Designing a minibinder against a RovC-like DNA binding domain

The surface covered by this binder was the edge and adjoining face of a beta sheet, where exposed backbone ran beside hydrophobic side chains and a few charged ones. It belonged to the T6SS transcription factor RovC-like DNA binding domain-containing protein from Sphingomonadaceae.

Here is the target sequence, possibly a single domain of that protein: MLEARARKAVAGDANALDFRDLPLSIAVLRDGGTEHVLIADGLRHVRLQLHGATILNGPVRLSFTVPSLRHVIPQILGLRRLSALWRLRRLPRPLFPADPVVARRVQALQVLDARRAGAGQRETVIAVLGPKMADAVSFDSSRKKIGRLLKLAEQRVEIGYRRFLLDGDW

And here is the starting minibinder, 83 residues long: PEEAVRKVAEIFGVPPEDALEVFRIFLDFARAGERLGHEPYFLPPRSRPLEDALDIYASSGDEIFRQLLGDDYDEAVRLAYSS

Predicted complex (target, then binder):
């Protein structure tokens, strides 16, 4: 989620955005001087937390805050999405790739399921990574990847259960 | 049921196959705000010809979408959370 200060702008300001003019659905939750904003282009969406001027009254200029370097990479993606929104009036699909960590976790569970069903190593490589990855050139590398994914699946199940109990998973 | 989905798709400007998921996203957002006492507003897509499309506000997000969906609201909510 991006955090920003909004400042009222005049019409025609090249550095401003008028959210009311977007061809997208927008929801706003106001809490005094703060607005929580949801903007959706179909299933692709972004969240903003804005302080200062309201987006409900006209164009605004946005100044963004990155609270720590530890979270900068997700903030950069969010800023790219908002820049695309400003320039293109849309949220383009290439800026919403599958989360590679989630994709790797899904692969890890597929490996675990295949091994519990009694699949051999080559059969598991084919089912999870595809038949090309089981050819003579790729098989040794693919087998090692399957081994790492199996270890990750076993660890993830324990860690995920613990996080659910301690943090709440919602 | 098909009429409720069609209305939702029209309101959000999305294909019918995406309508209920988009509605759930927005309703979840509004309901989280209601628990915190936030004032909800909805801005429909400007590219859609809703001649009286206004900045819609109410005491809650459920009320916003009840105004938009009318008699189809209860069915739309039921469908959005049934899968």
């Amino acid at each position: 989620m991006l955090e920003a200060r909004a400042r009222k702008a005049v019409a025609g300001d090249a550095n401003a955005l008028d959210f009311r003019d977007l061809p997208l659905s927008i929801a706003v939750l106001r809490d005094g001087g703060t607005e929580h904003v949801l903007i959706a282009d179909g299933l692709r969406h972004v969240r903003l937390q804005l302080h200062g001027a309201t987006i409900l009254n006209g164009p605004v200029r946005l100044s963004f805050t990155v609270p720590s370097l530890r979270h900068v990479i997700p903030q950069i993606l969010g800023l790219r999405r908002l820049s695309a929104l400003w320039r293109l009036r849309r949220l383009p699909r290439p800026l919403f790739p599958a989360d590679p960590v989630v994709a790797r976790r899904v692969q890890a569970l597929q490996v675990l399921d295949a091994r519990r069903a009694g699949a051999g190593q080559r059969e598991t490589v084919i089912a999870v990574l595809g038949p090309k990855m089981a050819d003579a050139v790729s098989f040794d590398s693919s087998r090692k990847k399957i081994g790492r994914l199996l270890k990750l699946a076993e660890q993830r199940v324990e860690i995920g259960y613990r996080r659910f109990l301690l943090d709440g998973d919602w | 049921p098909e009429e409720a989905v069609r209305k939702v798709a029209e309101i959000f400007g999305v294909p019918p196959e995406d309508a209920l998921e988009v509605f759930r996203i927005f309703l979840d957002f509004a309901r989280a705000g209601e628990r915190l006492g936030h004032e909800p507003y909805f801005l429909p897509p400007r590219s859609r010809p809703l001649e009286d499309a206004l900045d819609i506000y109410a005491s809650s997000g459920d009320e916003i979408f009840r105004q938009l969906l009318g008699d189809d609201y209860d069915e739309a909510v039921r469908l959005a959370y049934s899968s």

Every structure, gain, loss and tie that follows was a computational estimate, and none was measured.

At the start, a binder strand lay along the sheet edge, with E39, Y41 and L43 making backbone hydrogen bonds to target R30, V28 and I26. The binder's second helix set F26 and F29 against the sheet face. A script made each candidate from the best design so far, which we will call the parent.

1. It would seem that F12V, F26P, Y41L and L43M left predicted affinity far lower than the parent's. Binder F26 had rested against target S25, I26, A27, L38 and A40, while binder Y41 and L43 both touched target L56. The candidate could not be placed reliably. Proline removes an aromatic ring and tends to break a helix, so it was a reasonable suspect, though the other substitutions could have contributed.

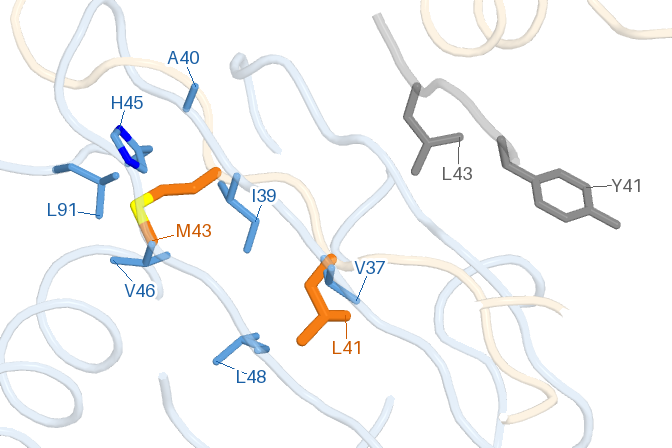
L43M and Y41L are overlaid on the parent's pose near target V37, I39 and V46, with old side chains gray, new ones orange and target residues blue. Each close-up shows one of several predicted models, with close polar atoms joined by dashes; the text counts only contacts that most of the models share.

2. The F26M, G33Y and Y41W candidate was built from the same parent and was predicted to be a much weaker binder. No dependable pose emerged. Methionine replaced the ring on the sheet face, and bulk was added at binder G33, which had grazed target L29, and at binder Y41. Lost packing and crowding were both plausible.

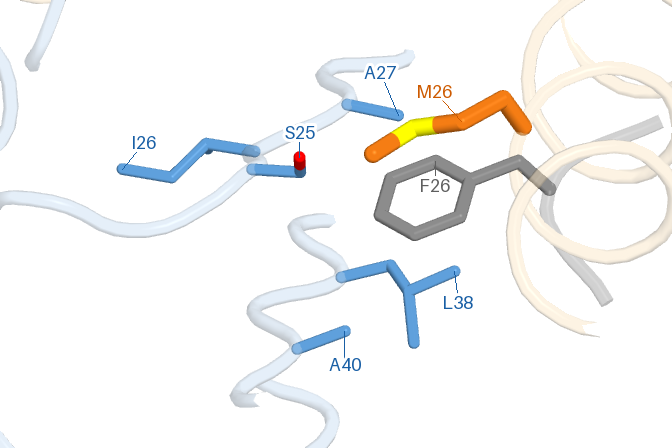
F26M is overlaid on the parent's pose beside target S25, I26, A27, L38 and A40.

3. When V14H, D18L and R46A went into the binder, computed affinity fell steeply. Binder D18 had touched target L43, and binder R46 had lain against target R20 and D21, hydrogen bonding to the backbone of R20 and L22. Alanine lacks arginine's reach, which may have mattered, but the new complex was too uncertain to tell.

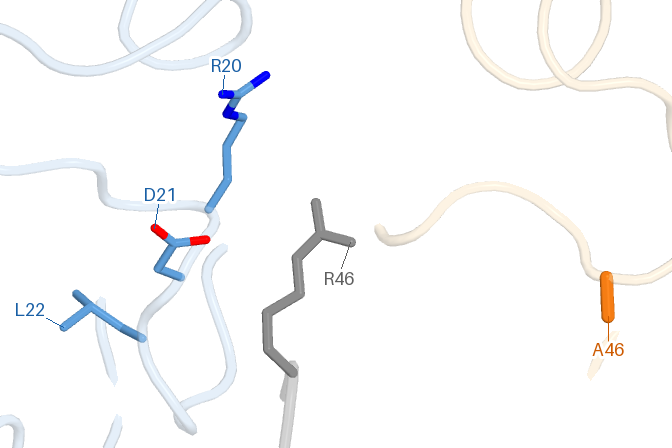
R46A appears on the parent's pose with target R20, D21 and L22.

4. The combination of V14L, F29L, E39D and R46K was worth a look, because it badly impaired modelled binding despite keeping every charge. Binder F29 had spanned target A27, L29, H36, V37, L38 and R47, a patch that leucine might cover less well. Without a trustworthy pose, that remained a guess.

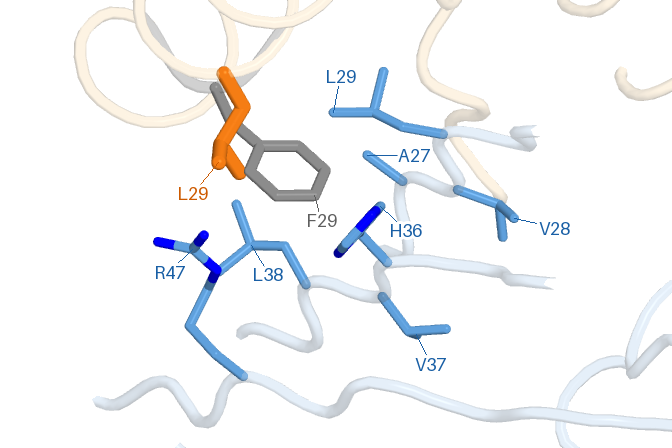
F29L is set on the parent's pose among target A27, L29, H36, V37, L38 and R47.

5. It would seem that F26Y, E39F and L43I left expected affinity much lower. The new contacts could not be read with confidence. Tyrosine brought a hydroxyl to the largely nonpolar site of binder F26, and phenylalanine removed an acid beside target R30. Either could have been costly.

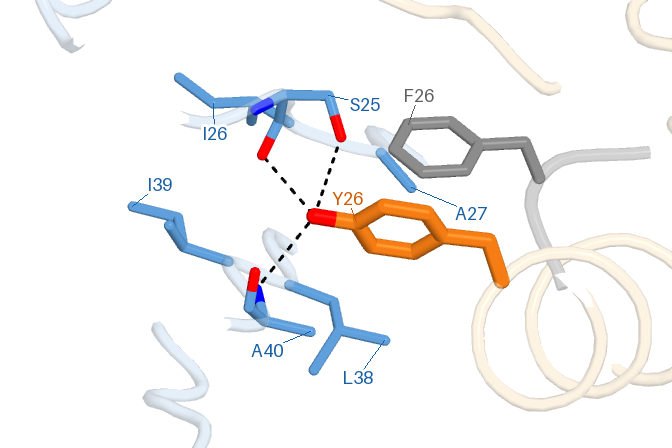
F26Y is shown with target S25, I26, A27, L38 and A40.

6. The H38L, L43I and S47G candidate, again built from the starting design, was predicted to be the stronger binder. Binder L38 kept the histidine's contacts with target L29 and D31 and added R30. Binder I43 kept its backbone bond and its packing with target I26 and L56, and also reached R20. Position 47 had no consistent contact before or after. Closer packing and isoleucine's preference for strands may have helped, although L43I had not rescued candidate 5. All three substitutions were carried forward in the new parent.

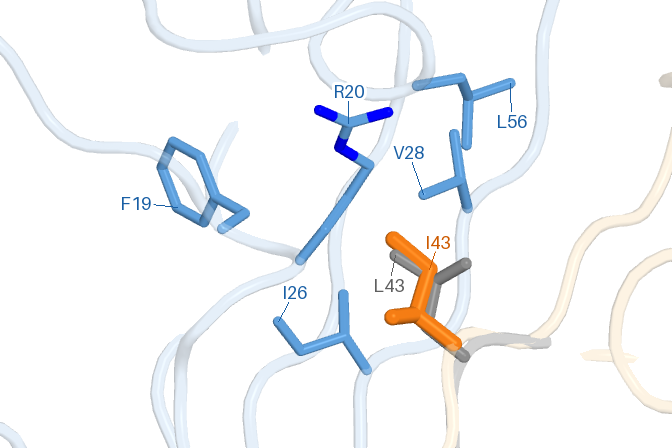
L43I is shown with target F19, R20, I26, V28 and L56.

7. When F26M, F29Y and G33K went into this new parent, predicted affinity dropped sharply. Both binder phenylalanines on the sheet face were changed, and a charge was introduced at a position bordering target L29. No reliable placement was found. Candidate 2 had also changed positions 26 and 33 together, so their effects could not be separated.

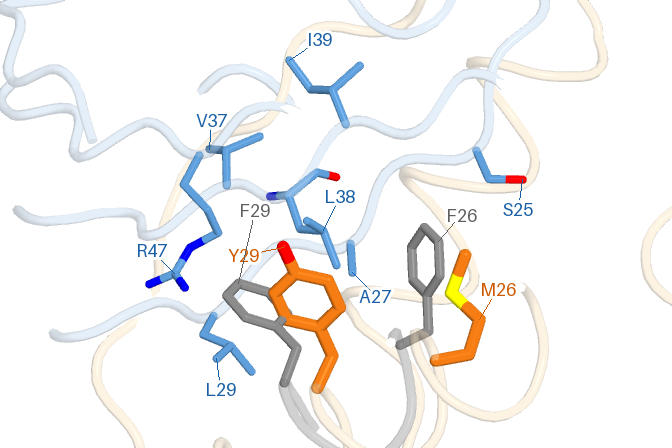
F29Y and F26M are overlaid on the parent's pose near target S25, A27, L29, L38 and R47.

8. The set F12H, D18G, F29Y and P40T deserved a look, because it hardly moved computed binding. Binder Y29 retained the ring's contacts, reached target L165 and hydrogen bonded to the backbone of target H36 and V37. Binder H12 still bonded to target S25, and binder T40 met target L29. Against that, binder G18 only brushed target L43, and binder E21 lost it. Gains and losses may have cancelled, and the parent was kept. F29Y was evidently tolerable here, which shifted suspicion to its companions in candidate 7.

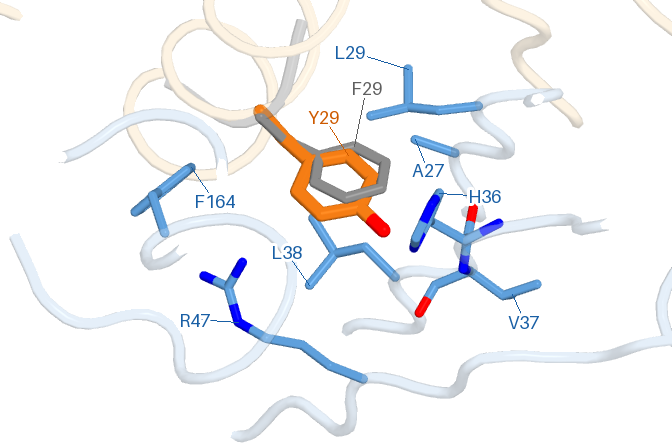
F29Y is shown near target L29, H36, V37 and R47, with the parent overlaid on the new pose.

9. It would seem that F26K, L38Y, E39D and P45R left modelled affinity far lower. Binder E39 had formed a salt bridge with target R30, and binder P45 had nestled against target P23, L24 and S25. No credible pose showed what became of these contacts. Burying a lysine in place of binder F26 would probably be expensive, as would a shorter acid's failure to reach the arginine.

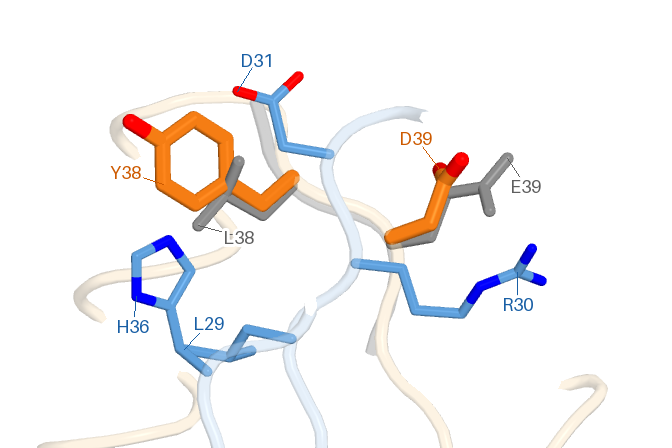
L38Y and E39D appear on the parent's pose beside target L29, R30, D31 and H36.

10. The F29D, P40F and I43D candidate was built from the same parent and came out much weaker in predicted binding. Its position on the target was unresolved. Binder P40 had made little contact, but F29 and I43 had covered hydrophobic residues, including target L29 and I26 respectively. Aspartate is short and costly to strip of water, so it likely suited neither site.

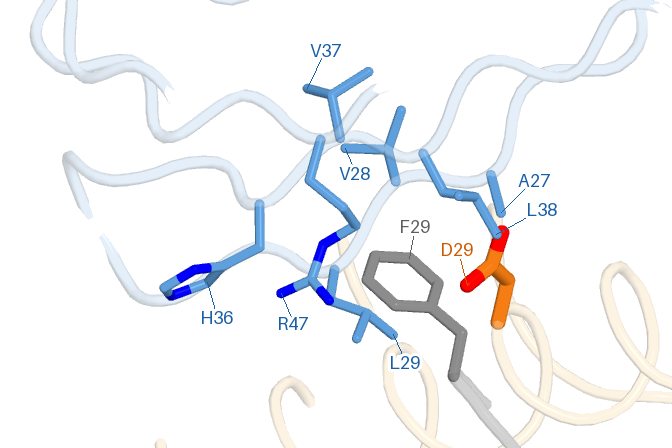
F29D is set on the parent's pose among target A27, L29, H36, L38 and R47.

11. When Y41L, P44H, P45D and R46E went into the binder, expected affinity fell, though less drastically. Binder L41 kept its backbone bond but lost the tyrosine's contact with target R30, and binder H44 stayed peripheral. Binder D45 held target P23 while losing L24 and S25. Binder E46 lost the backbone bond to target L22 and sat near the like charge of target D21, suggesting repulsion. New contacts with target Y161 apparently did not compensate.

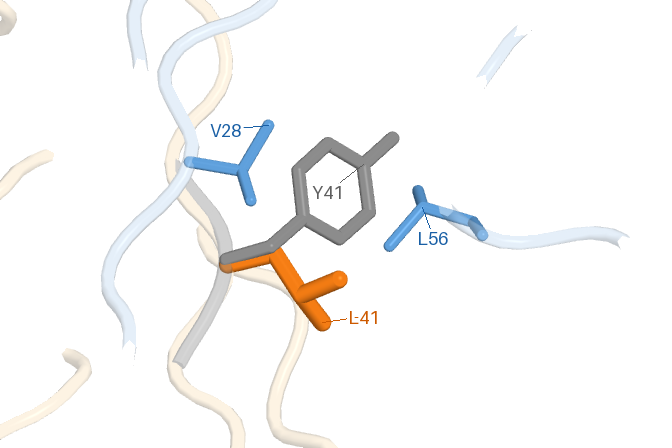
Y41L is shown with target V28 and L56, with the parent overlaid on the new pose.

12. The trio L38I, E39D and I43L was worth examining, because it severely impaired predicted binding. Binder I38 touched the same residues as the leucine had. Binder D39, however, lost both the salt bridge and the backbone bond to target R30, and the restored binder L43 gave up target R20. Shortening the acid by one methylene may have loosened that end of the strand.

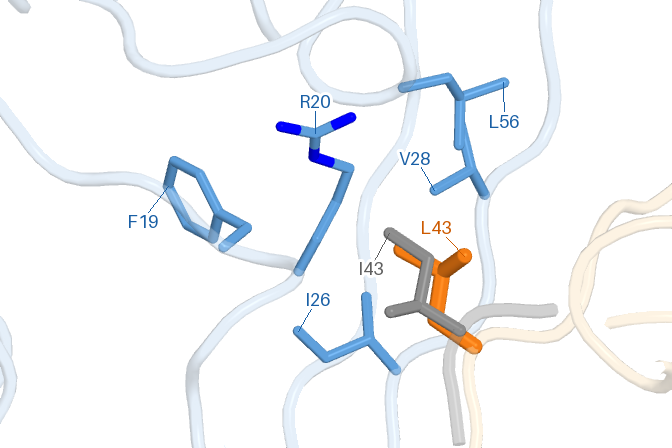
I43L is shown beside target F19, R20, I26, V28 and L56.

13. It would seem that P1S, L38I, E39D and F42Y left computed affinity much lower. Binder position 1 stayed off the interface, and the ring at 42 moved from target S25 to A27. Binder D39 again lost both links to target R30, this time with binder I43 in place. That strengthened the case against E39D, although L38I had accompanied it in both this candidate and the previous one.

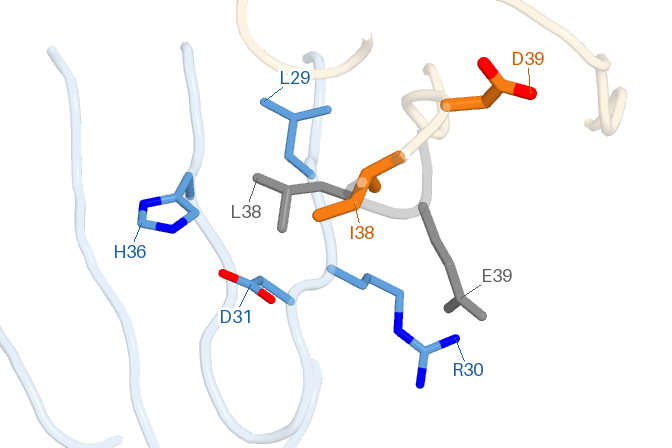
L38I and E39D are shown with target L29, R30, D31 and H36.

14. The V22T, I25R, A30L and D55I candidate was built from candidate 6 and was modelled as the stronger binder. Binder T22 eased away from target G42, while binder R25 exchanged the isoleucine's contact with target L38 for packing and a hydrogen bond with target H45. Two previously unengaged positions joined in: binder L30 met target A27 and L29, and binder I55 met target R20 and L56. A wider hydrophobic footprint with a polar contact at its rim was a plausible explanation. All four substitutions passed into the new parent.

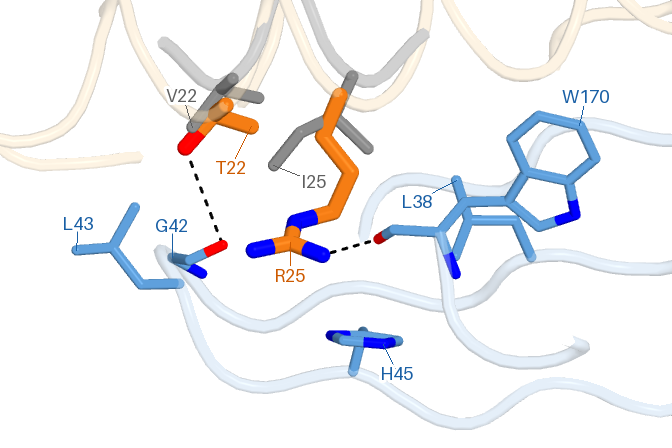
I25R and V22T are shown with target L38, G42, L43, H45 and W170.

15. When F29V, G33L and E39Q went into that parent, predicted affinity plunged. Binder V29 kept none of the ring's contacts consistently, and binder L33, like the glycine, merely skimmed target L29. Binder Q39 preserved the backbone bond to target R30 without the salt bridge. The whole binder shifted, its Y57 taking over from F12 at target S25, as though an anchor had been released.

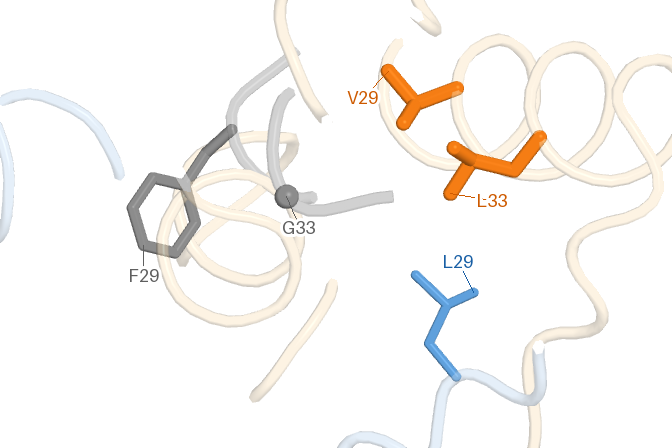
F29V and G33L are shown near target L29, with the parent overlaid on the new pose.

16. The group E21V, R25E and L30K merited a look, because it greatly weakened modelled binding. Binder V21 kept target L43 and added G42, but binder E25 lost the hydrogen bond to target H45. Binder K30 lost target A27 and scarcely reached L29, while binder D18 ended up near the like charge of target D41. Undoing contacts gained in candidate 14 probably contributed.

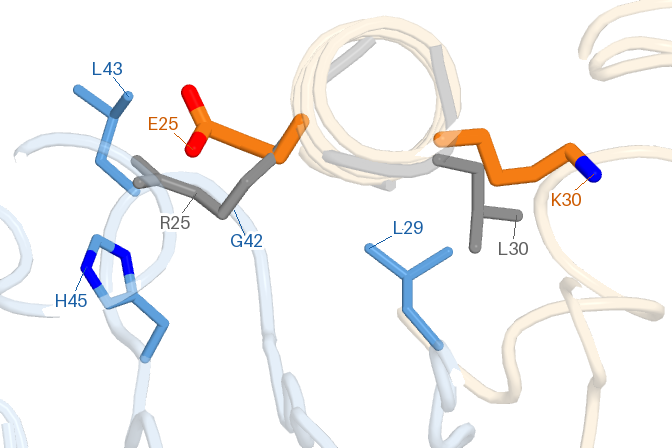
R25E and L30K are shown near target L29, G42, L43 and H45, with the parent overlaid on the new pose.

17. It would seem that F12H, E39I, Y41F and P45L left expected affinity far lower. Isoleucine could not reproduce binder E39's salt bridge to target R30, and leucine replaced the rigid proline beside target P23, L24 and S25. F12H had been tolerated in candidate 8, making the others likelier causes, but there was no firm pose to check.

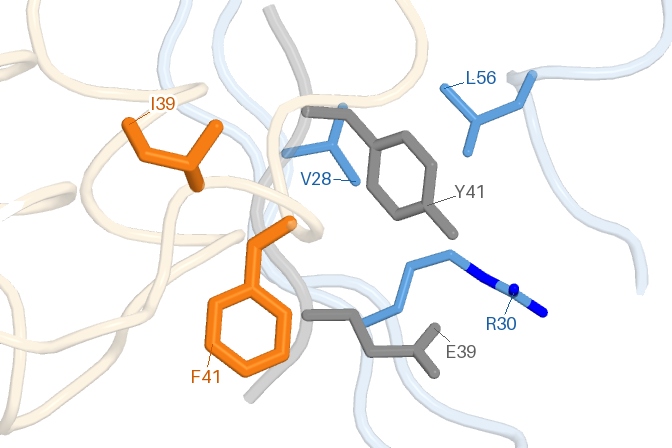
Y41F and E39I appear on the parent's pose with target V28, R30 and L56.

The best design overall was therefore candidate 14, which had a confidently modelled interface and was predicted to bind far better than the start. It carried V22T, I25R, A30L, H38L, L43I, S47G and D55I.

Here is its sequence: PEEAVRKVAEIFGVPPEDALETFRRFLDFLRAGERLGLEPYFIPPRGRPLEDALIIYASSGDEIFRQLLGDDYDEAVRLAYSS

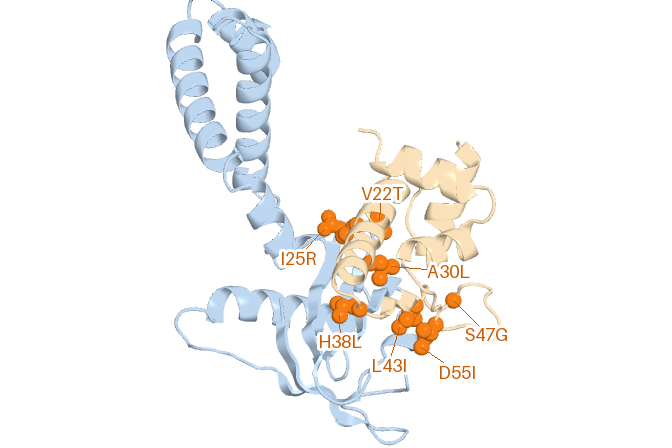
The final complex is shown with the target pale blue, the binder pale orange and side chains that differ from the start as orange spheres.

So what did this target want? Substitutions always came in groups, so preferences at single positions remained inferences. Along the sheet edge, the predictions favored a binder strand paired with target I26, V28 and R30. That meant glutamate at binder position 39, long enough to bridge to target R30, with leucine at 38, tyrosine at 41 and isoleucine at 43. Just beyond, they favored proline at 45 and arginine at 46, beside target D21.

On the sheet face, they favored phenylalanine at binder position 26 and an aromatic ring at 29, where tyrosine could also serve. Around these, they favored aliphatic side chains at 30 and 55 and an arginine at 25 reaching target H45. They disfavored candidates that removed either ring, put charges at binder positions 26, 29, 30 or 43, shortened or neutralized the acid at 39, or placed acids at 25, 45 or 46.